The target was the periplasmic mercury ion-binding protein from Nitrobacteraceae.

Target sequence: MTKFPTSLALGLLIISSGGAMAEQRTVTLAVDNMYCEACPYMIKKTIEKVSGVSKVTVSFKEKTAIVVFDDARAEVNDLTNATTSAGFPSAPKR

Starting minibinder: SADAAAMKAFLRFMQRMLDEAKAEMYKGKPIDELVAYVKEQFEKEFGGKVRPKMMRQMKANLDDFVDYFHEENEEVKEDLKTGKPKHHHQ

Computed backbone of the complex, before any changes:
């Protein structure tokens, strides 16, 4: 009799890999050297090349890039390294 | 740093080239001639004057800039087609 009530908890225990796909994370980057009219375009293209990025919004006025990405495929350092290598140093904004 | 200064000079160069080219686009100058001119000016201004790694980075950025140039030219063509040219600085 006691063994069947514990069977109801199996639904919670069958959380298999825990690899929840489509876990999206949003970071806002402060981006340096965004002085030119073409700079937002180039920053956007640079960030979009990073695997796991799904959306990039660059604001010339705010000097920011808002990036939505799959944190199982990319990290914030992948984003800031990419923009830095392209000549636009960046860091997470708080 | 010297690399940061070189990159700022390159960004100013790109803005100058864009301003000059937009004026020529509204006069109907072919985009291929404008792209060739920008690439020629890039080599004159930076060729042999920056570290090789910085030069490679600038060349990669120049490719994206040329793509942006083509997009601007398409907007200019639409402005000329409608008879209501807009100068994109408002």
């Amino acid at each position: 009799m006691t063994k069947f009530p514990t069977s109801l908890a199996l639904g919670l225990l069958i959380i298999s890999s825990g690899g929840a796909m489509a876990e999206q994370r949003t970071v806002t980057l402060a981006v340096d050297n965004m002085y030119c009219e073409a700079c937002p375009y180039m920053i956007k293209k640079t960030i979009e090349k990073v695997s796991g990025v799904s959306k990039v919004t660059v604001s010339f006025k705010e000097k920011t890039a808002i990036v939505v990405f799959d944190d199982a495929r990319a990290e914030v350092n992948d984003l800031t390294n990419a923009t830095t290598s392209a000549g636009f140093p960046s860091a997470p904004k708080r | 740093s010297a690399d940061a200064a070189a990159m700022k000079a390159f960004l100013r160069f790109m803005q100058r080239m864009l301003d000059e080219a937009k004026a020529e686009m509204y006069k109907g100058k072919p985009i291929d001639e404008l792209v060739a001119y920008v690439k020629e000016q890039f080599e004159k201004e930076f060729g042999g004057k920056v570290r090789p790694k910085m030069m490679r980075q600038m060349k990669a950025n120049l490719d994206d800039f040329v793509d942006y140039f083509h997009e601007e030219n398409e907007e200019v063509k639409e402005d000329l087609k409608t008879g209501k040219p807009k100068h994109h600085h408002q």

All structures and binding outcomes described here were predicted by computation, and none was measured.

The first variant carried Leu18Pro, in the binder's first helix, where the leucine rested against the target's Glu37. It was expected to be a far weaker binder than the starting design, which remained the reference. No reliable bound arrangement emerged, probably because proline, lacking a backbone amide hydrogen, disrupted the helix.

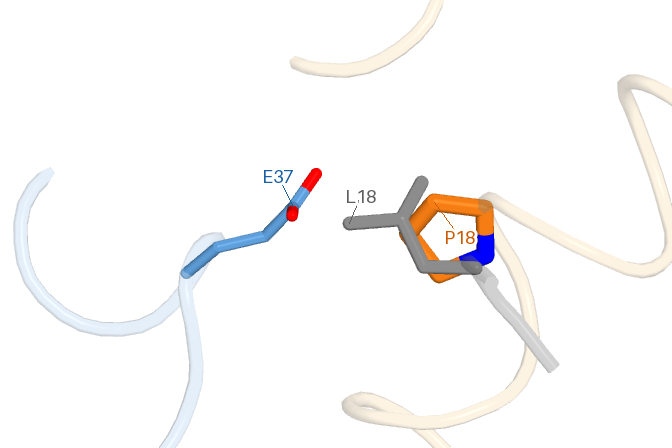
Leu18Pro beside target Glu37, with the old side chain gray, the new one orange and target residues blue. The close-ups each come from a single predicted structure, whose polar contacts are dashed; some don't hold up in repeat predictions, and the text doesn't count them.

Lys22Leu, a turn further along, replaced a lysine that formed a salt bridge with the same target glutamate. Predicted binding stayed about level. The leucine made no lasting target contact, and binder Glu72 no longer sat near the like charge of target Glu37. Either the bridge was worth little or that relief offset its loss.

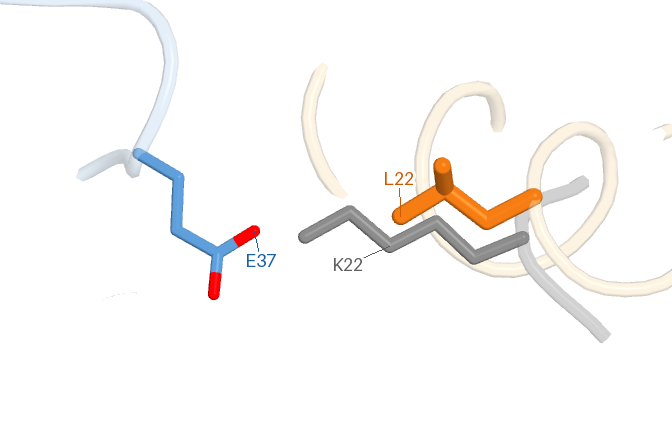
Lys22Leu next to the target's Glu37.

In the third helix, Asp67Leu changed a residue lying against target Tyr41. This variant was expected to bind about as well as the reference. Leucine kept the contact, and binder Tyr68 gained a hydrogen bond to target Glu37, but a greasier side chain here apparently added little.

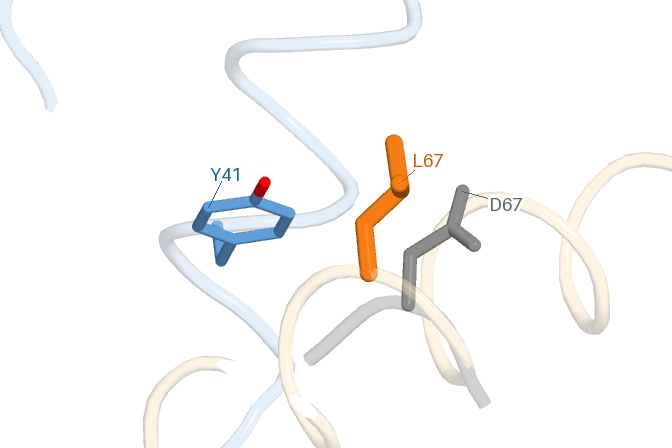
Asp67Leu with target Tyr41.

Ile31Leu altered a second-helix residue that had no regular contact with the target. The expected binding was essentially unchanged. Leucine also stayed off the interface, and a hydrogen bond from binder Glu71 to target Tyr41 disappeared, suggesting that it was dispensable.

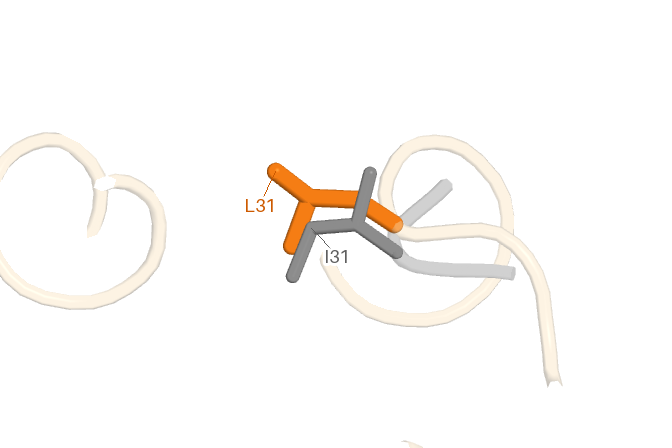
Ile31Leu, with no target residue near enough to draw.

Tyr68Ile removed a third-helix ring that lay on the target's helical residues Ala38 and Tyr41. A much weaker binder was expected. The variant could not be placed on the target with confidence; a short, branched side chain probably could not cover the surface that the broad ring had.

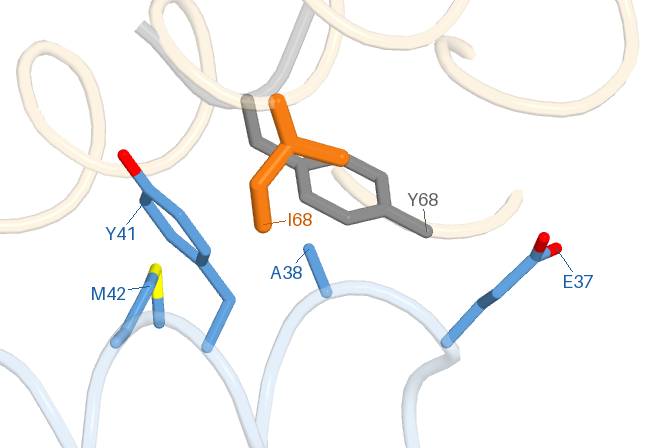
Tyr68Ile laid onto the earlier design's pose, with target Glu37, Ala38, Tyr41 and Met42.

Tyr68His changed the same ring, together with Glu71Trp, at a glutamate that touched and hydrogen-bonded to target Tyr41. The pair was expected to make a weaker binder. Histidine still reached target Ala38 and Tyr41, whereas tryptophan found no stable partner. The smaller ring, the lost contact at position 71, or both could have been responsible.

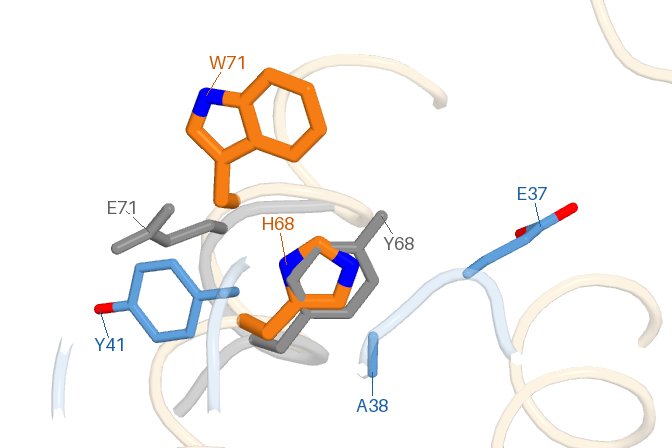
Tyr68His and Glu71Trp with target Glu37, Ala38 and Tyr41.

Earlier in the third helix, Gln57Ile replaced a glutamine that leaned on target Ser85 and Ala86 and hydrogen-bonded to the Ser85 backbone. This variant was expected to be a far stronger binder and became the reference. Isoleucine kept only the Ala86 contact, while binder Met7 now reached target Phe88. A nonpolar side chain plausibly suited the alanine's methyl group better, being cheaper to strip of water than an amide.

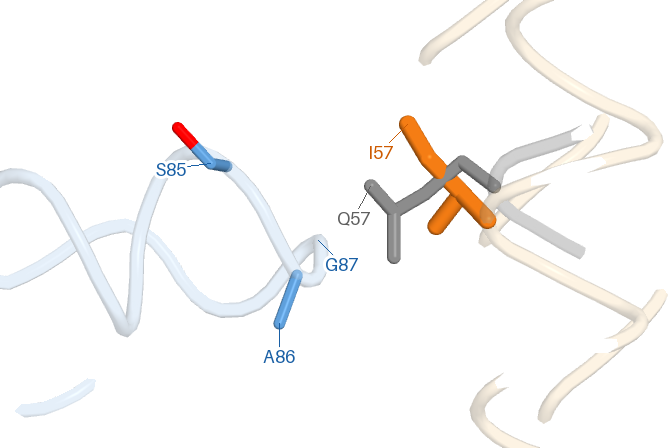
Gln57Ile with target Ser85, Ala86 and Gly87.

On that background, Lys8Leu and Leu11Phe came together in the first helix. The lysine had touched target Tyr35, and the leucine sat among the target's loop residues Asn33, Tyr35 and Phe88. The prediction was for a weaker binder. Both positions kept their partners and Phe11 added target Cys39, but binder Met7 lost target Gly87 and Phe88. The larger ring may have displaced it, although neither swap was tested alone.

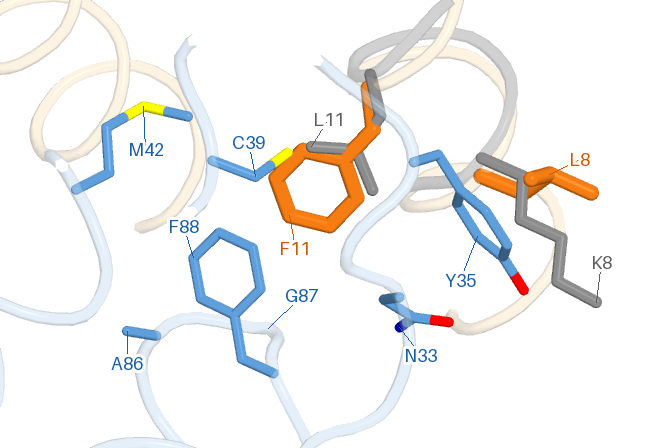
Leu11Phe and Lys8Leu with target Asn33, Tyr35, Cys39, Met42, Ala86, Gly87 and Phe88.

Lys53Arg and Val66Ile changed third-helix residues that did not consistently meet the target. The variant was expected to be neither stronger nor weaker. The new side chains also stayed clear of it, which probably explained why these conservative swaps passed unnoticed.

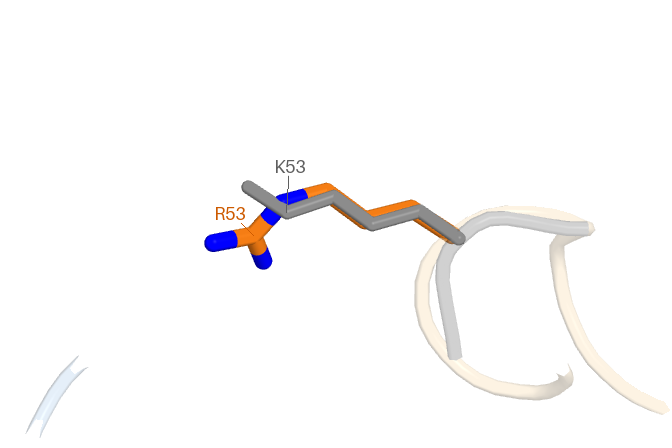
Lys53Arg, with no target residue within drawing range.

Asn61Tyr replaced a third-helix asparagine that touched target Met42 and hydrogen-bonded to the backbone of target Ala86. It was expected to be a far weaker binder. Tyrosine contacted target Met42, Ala86 and Phe88 without that hydrogen bond, and the interface shifted. Binder Gln15 and Asp64 gained contacts, but binder Ile57, Met7 and Lys22 lost target Ala86, Phe88 and Glu37, respectively. The ring seemed too bulky for a site suited to a small polar residue.

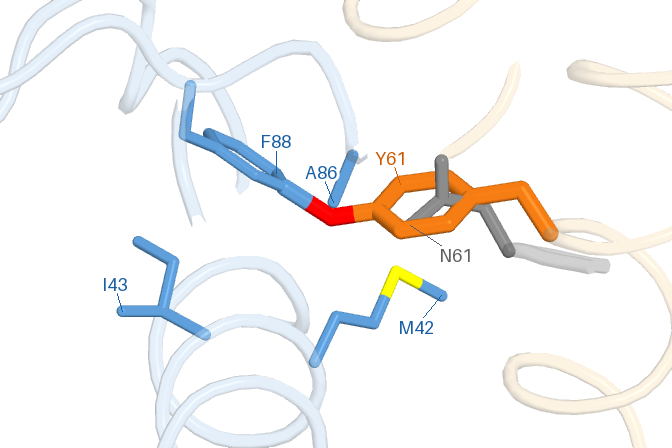
Asn61Tyr among target Met42, Ile43, Ala86 and Phe88.

Met17Gln involved a first-helix methionine with no persistent target partner. Expected binding was much the same. Glutamine found no partner either, so the added polarity presumably lay outside the interface.

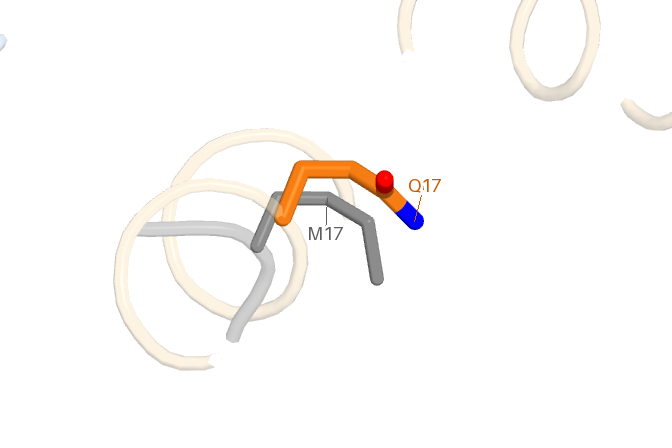
Met17Gln, with no target residue close enough to show.

Asp64Leu and Glu71Ile exchanged two acidic residues in the third helix. In the reference, the aspartate lay against target Lys45, and the glutamate touched and hydrogen-bonded to target Tyr41. Together they were expected to give a stronger binder, and both were carried forward. Leu64 contacted target Met42 as well as Lys45, and Ile71 stayed on Tyr41, though binder Met7 slipped off target Phe88. Nonpolar cover for this target helix likely outweighed the lost hydrogen bond, but the credit could not be divided between the swaps.

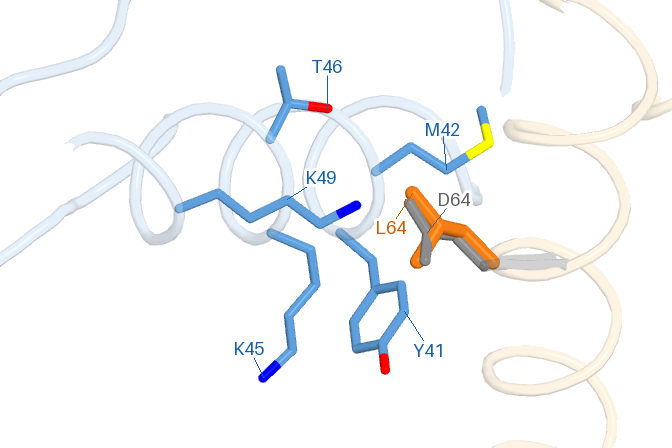
Asp64Leu with target Tyr41, Met42, Lys45, Thr46 and Lys49.

Back in the first helix, Lys8Asp was paired with Gln15Lys. The lysine had rested on target Tyr35, while the glutamine touched target Cys36 and hydrogen-bonded to the backbone of target Glu37. A weaker binder than the new reference was expected. Asp8 traded packing for a hydrogen bond to Tyr35, and Lys15 kept Cys36 but lost the backbone bond. That loss was a plausible cause, though either swap could have contributed.

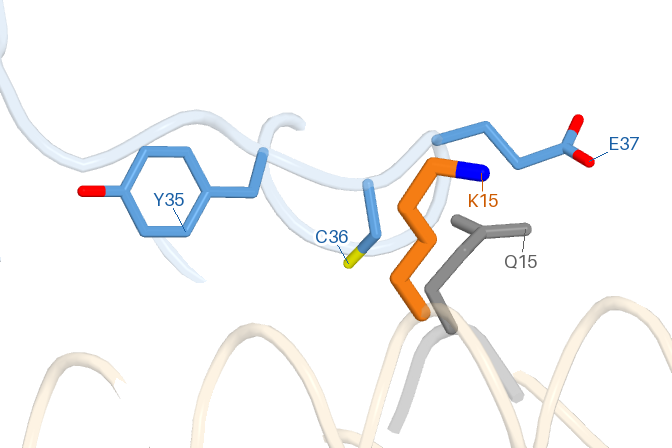
Gln15Lys with target Tyr35, Cys36 and Glu37.

Met7Thr shortened a first-helix side chain that lay over target Gly87. This variant was expected to bind more weakly. Threonine still met the glycine, but binder Lys8 left target Tyr35, while binder Tyr68 picked up target Glu37. Long, flexible methionine probably fitted the loop better, and threonine is also less comfortable in a helix.

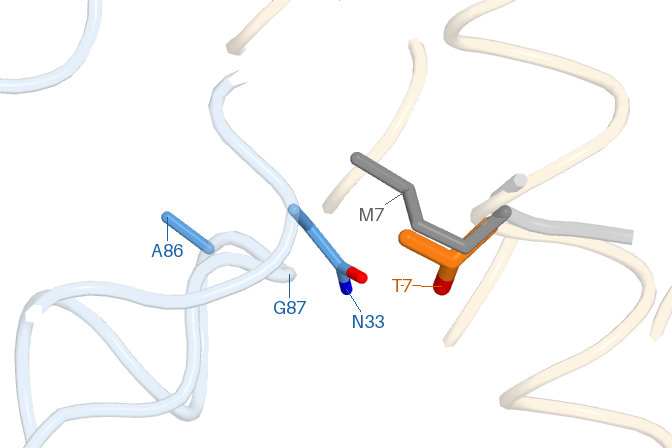
Met7Thr with target Asn33, Ala86 and Gly87.

Arg12Asp and Met14Leu changed a first-helix arginine without a settled target contact and a methionine that met target Met42. The result was expected to be a stronger binder, and it became the reference. Leu14 kept the Met42 contact, Asp12 just grazed target Tyr35, and binder Met7 regained target Phe88. Leucine may have offered a less flexible nonpolar fit, or the charge reversal may have helped; the contacts did not settle which.

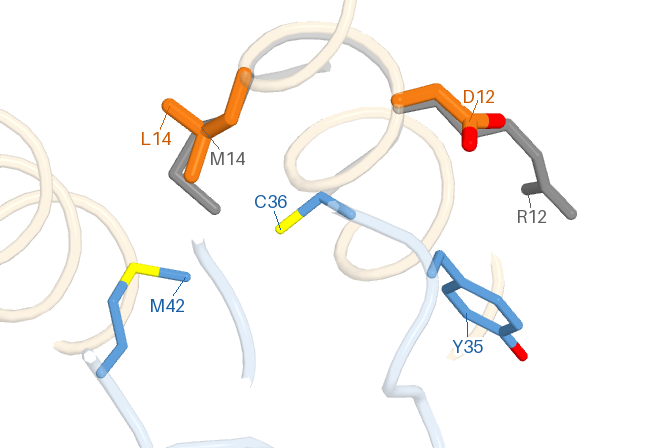
Met14Leu and Arg12Asp with target Tyr35, Cys36 and Met42.

Lys22Ile, at the salt bridge to target Glu37, was combined with Glu33Ala, at a second-helix position off the interface. No real change in binding was predicted. Neither new residue engaged the target, again suggesting that the bridge contributed little.

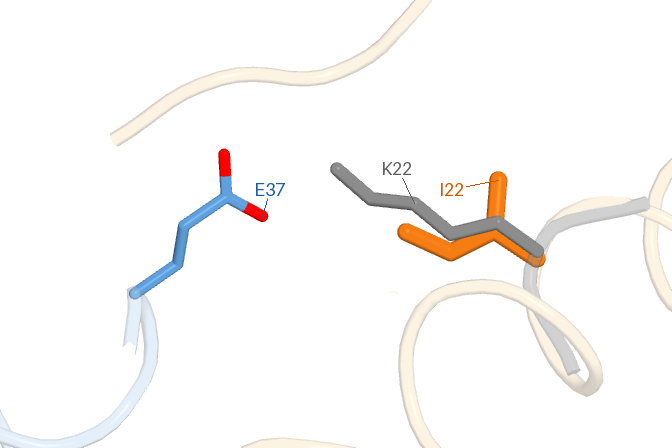
Lys22Ile beside target Glu37.

Lys22Ile was then paired with Leu64Phe, changing both the lysine that bridged to target Glu37 and the leucine on target Met42 and Lys45. This combination was expected to be a much weaker binder. It gave no trustworthy pose from which to read contacts. Since Lys22Ile had been tolerated in the preceding pair, crowding by the phenylalanine ring was the likelier cause, though that swap was never tried alone.

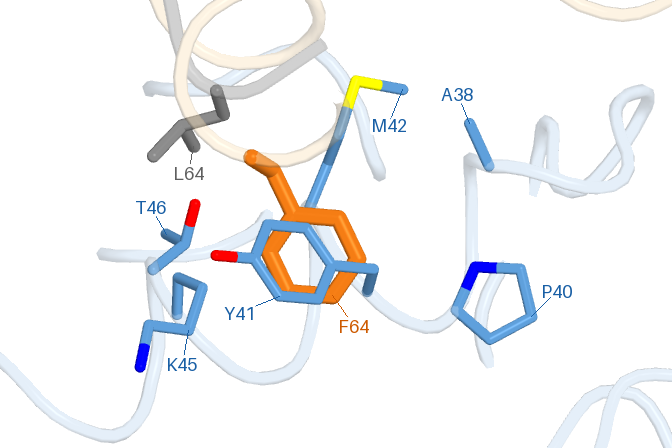
Leu64Phe laid onto the earlier design's pose, with target Ala38, Pro40, Tyr41, Met42, Lys45 and Thr46.

Met7Leu and Tyr68Thr replaced the methionine on target Gly87 and Phe88 and the tyrosine on target Ala38 and Tyr41. The expectation was a far weaker binder. Leu7 retained only Gly87, Thr68 only Tyr41, and binder Ile57 came away from target Ala86. A need for a large ring at position 68 would fit all the swaps made there, but Met7Leu may have shared the blame.

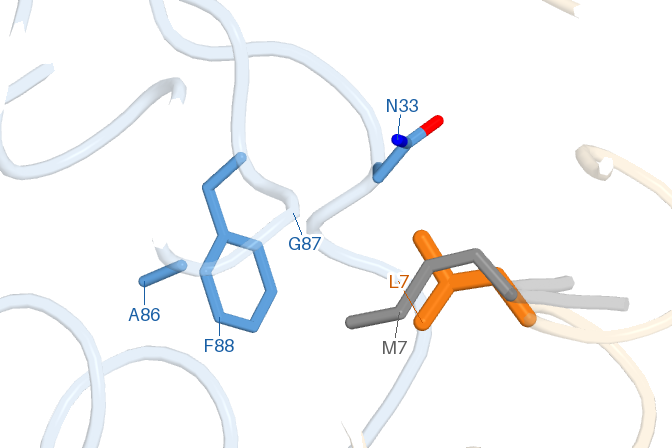
Met7Leu with target Asn33, Ala86, Gly87 and Phe88.

Lys22Thr and Gln90Ser changed the lysine paired with target Glu37 and the binder's terminal loop residue, which only brushed target Lys61. The variant was expected to bind on a par with the reference, which was retained. Neither replacement held a target contact, so both original interactions appeared expendable.

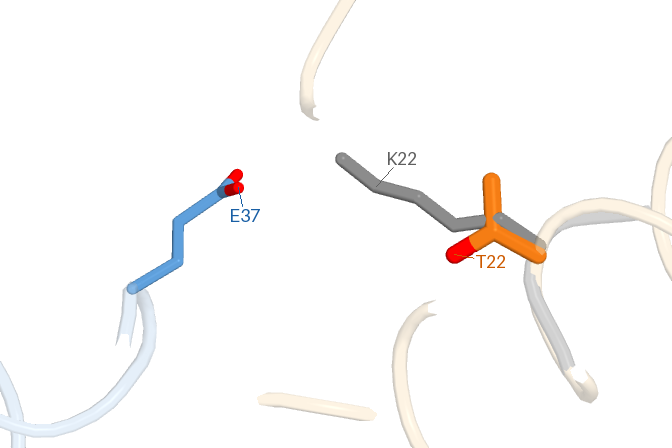
Lys22Thr near target Glu37.

The best design overall therefore carried Arg12Asp, Met14Leu, Gln57Ile, Asp64Leu and Glu71Ile. It was expected to be a far stronger binder than the start, and its interface was modelled with confidence.

Final sequence: SADAAAMKAFLDFLQRMLDEAKAEMYKGKPIDELVAYVKEQFEKEFGGKVRPKMMRIMKANLDLFVDYFHIENEEVKEDLKTGKPKHHHQ

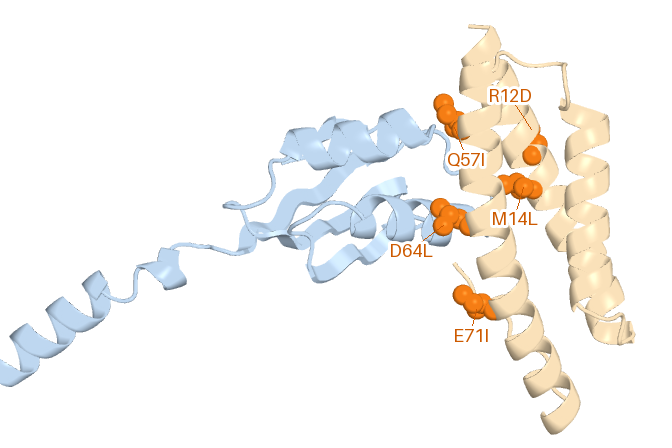
The whole final complex, with the target pale blue, the binder pale orange and side chains that differ from the start as orange spheres.

For this target, the predictions favored a largely nonpolar face built from the binder's first and third helices. In the third, that meant isoleucine at 57 against target Ala86, the clearest single gain, along with a small hydrogen-bonding asparagine at 61 and a tyrosine at 68 across target Ala38 and Tyr41. Leucine at 64, on target Met42 and Lys45, and isoleucine at 71, on target Tyr41, were favored as a pair. In the first helix, the preferred residues were methionine at 7 over target Gly87 and Phe88 and, on the evidence of paired swaps only, leucine at 11 among the target loops, leucine at 14 on target Met42 alongside aspartate at 12, and glutamine at 15 bonded to the backbone of target Glu37.

The predictions argued against proline at 18, threonine at 7, losing the ring at 68, and aromatic bulk at 61 and probably at 64 and 11. They were largely indifferent to the salt bridge from binder position 22, to leucine at 67, and to the swaps tried away from the interface.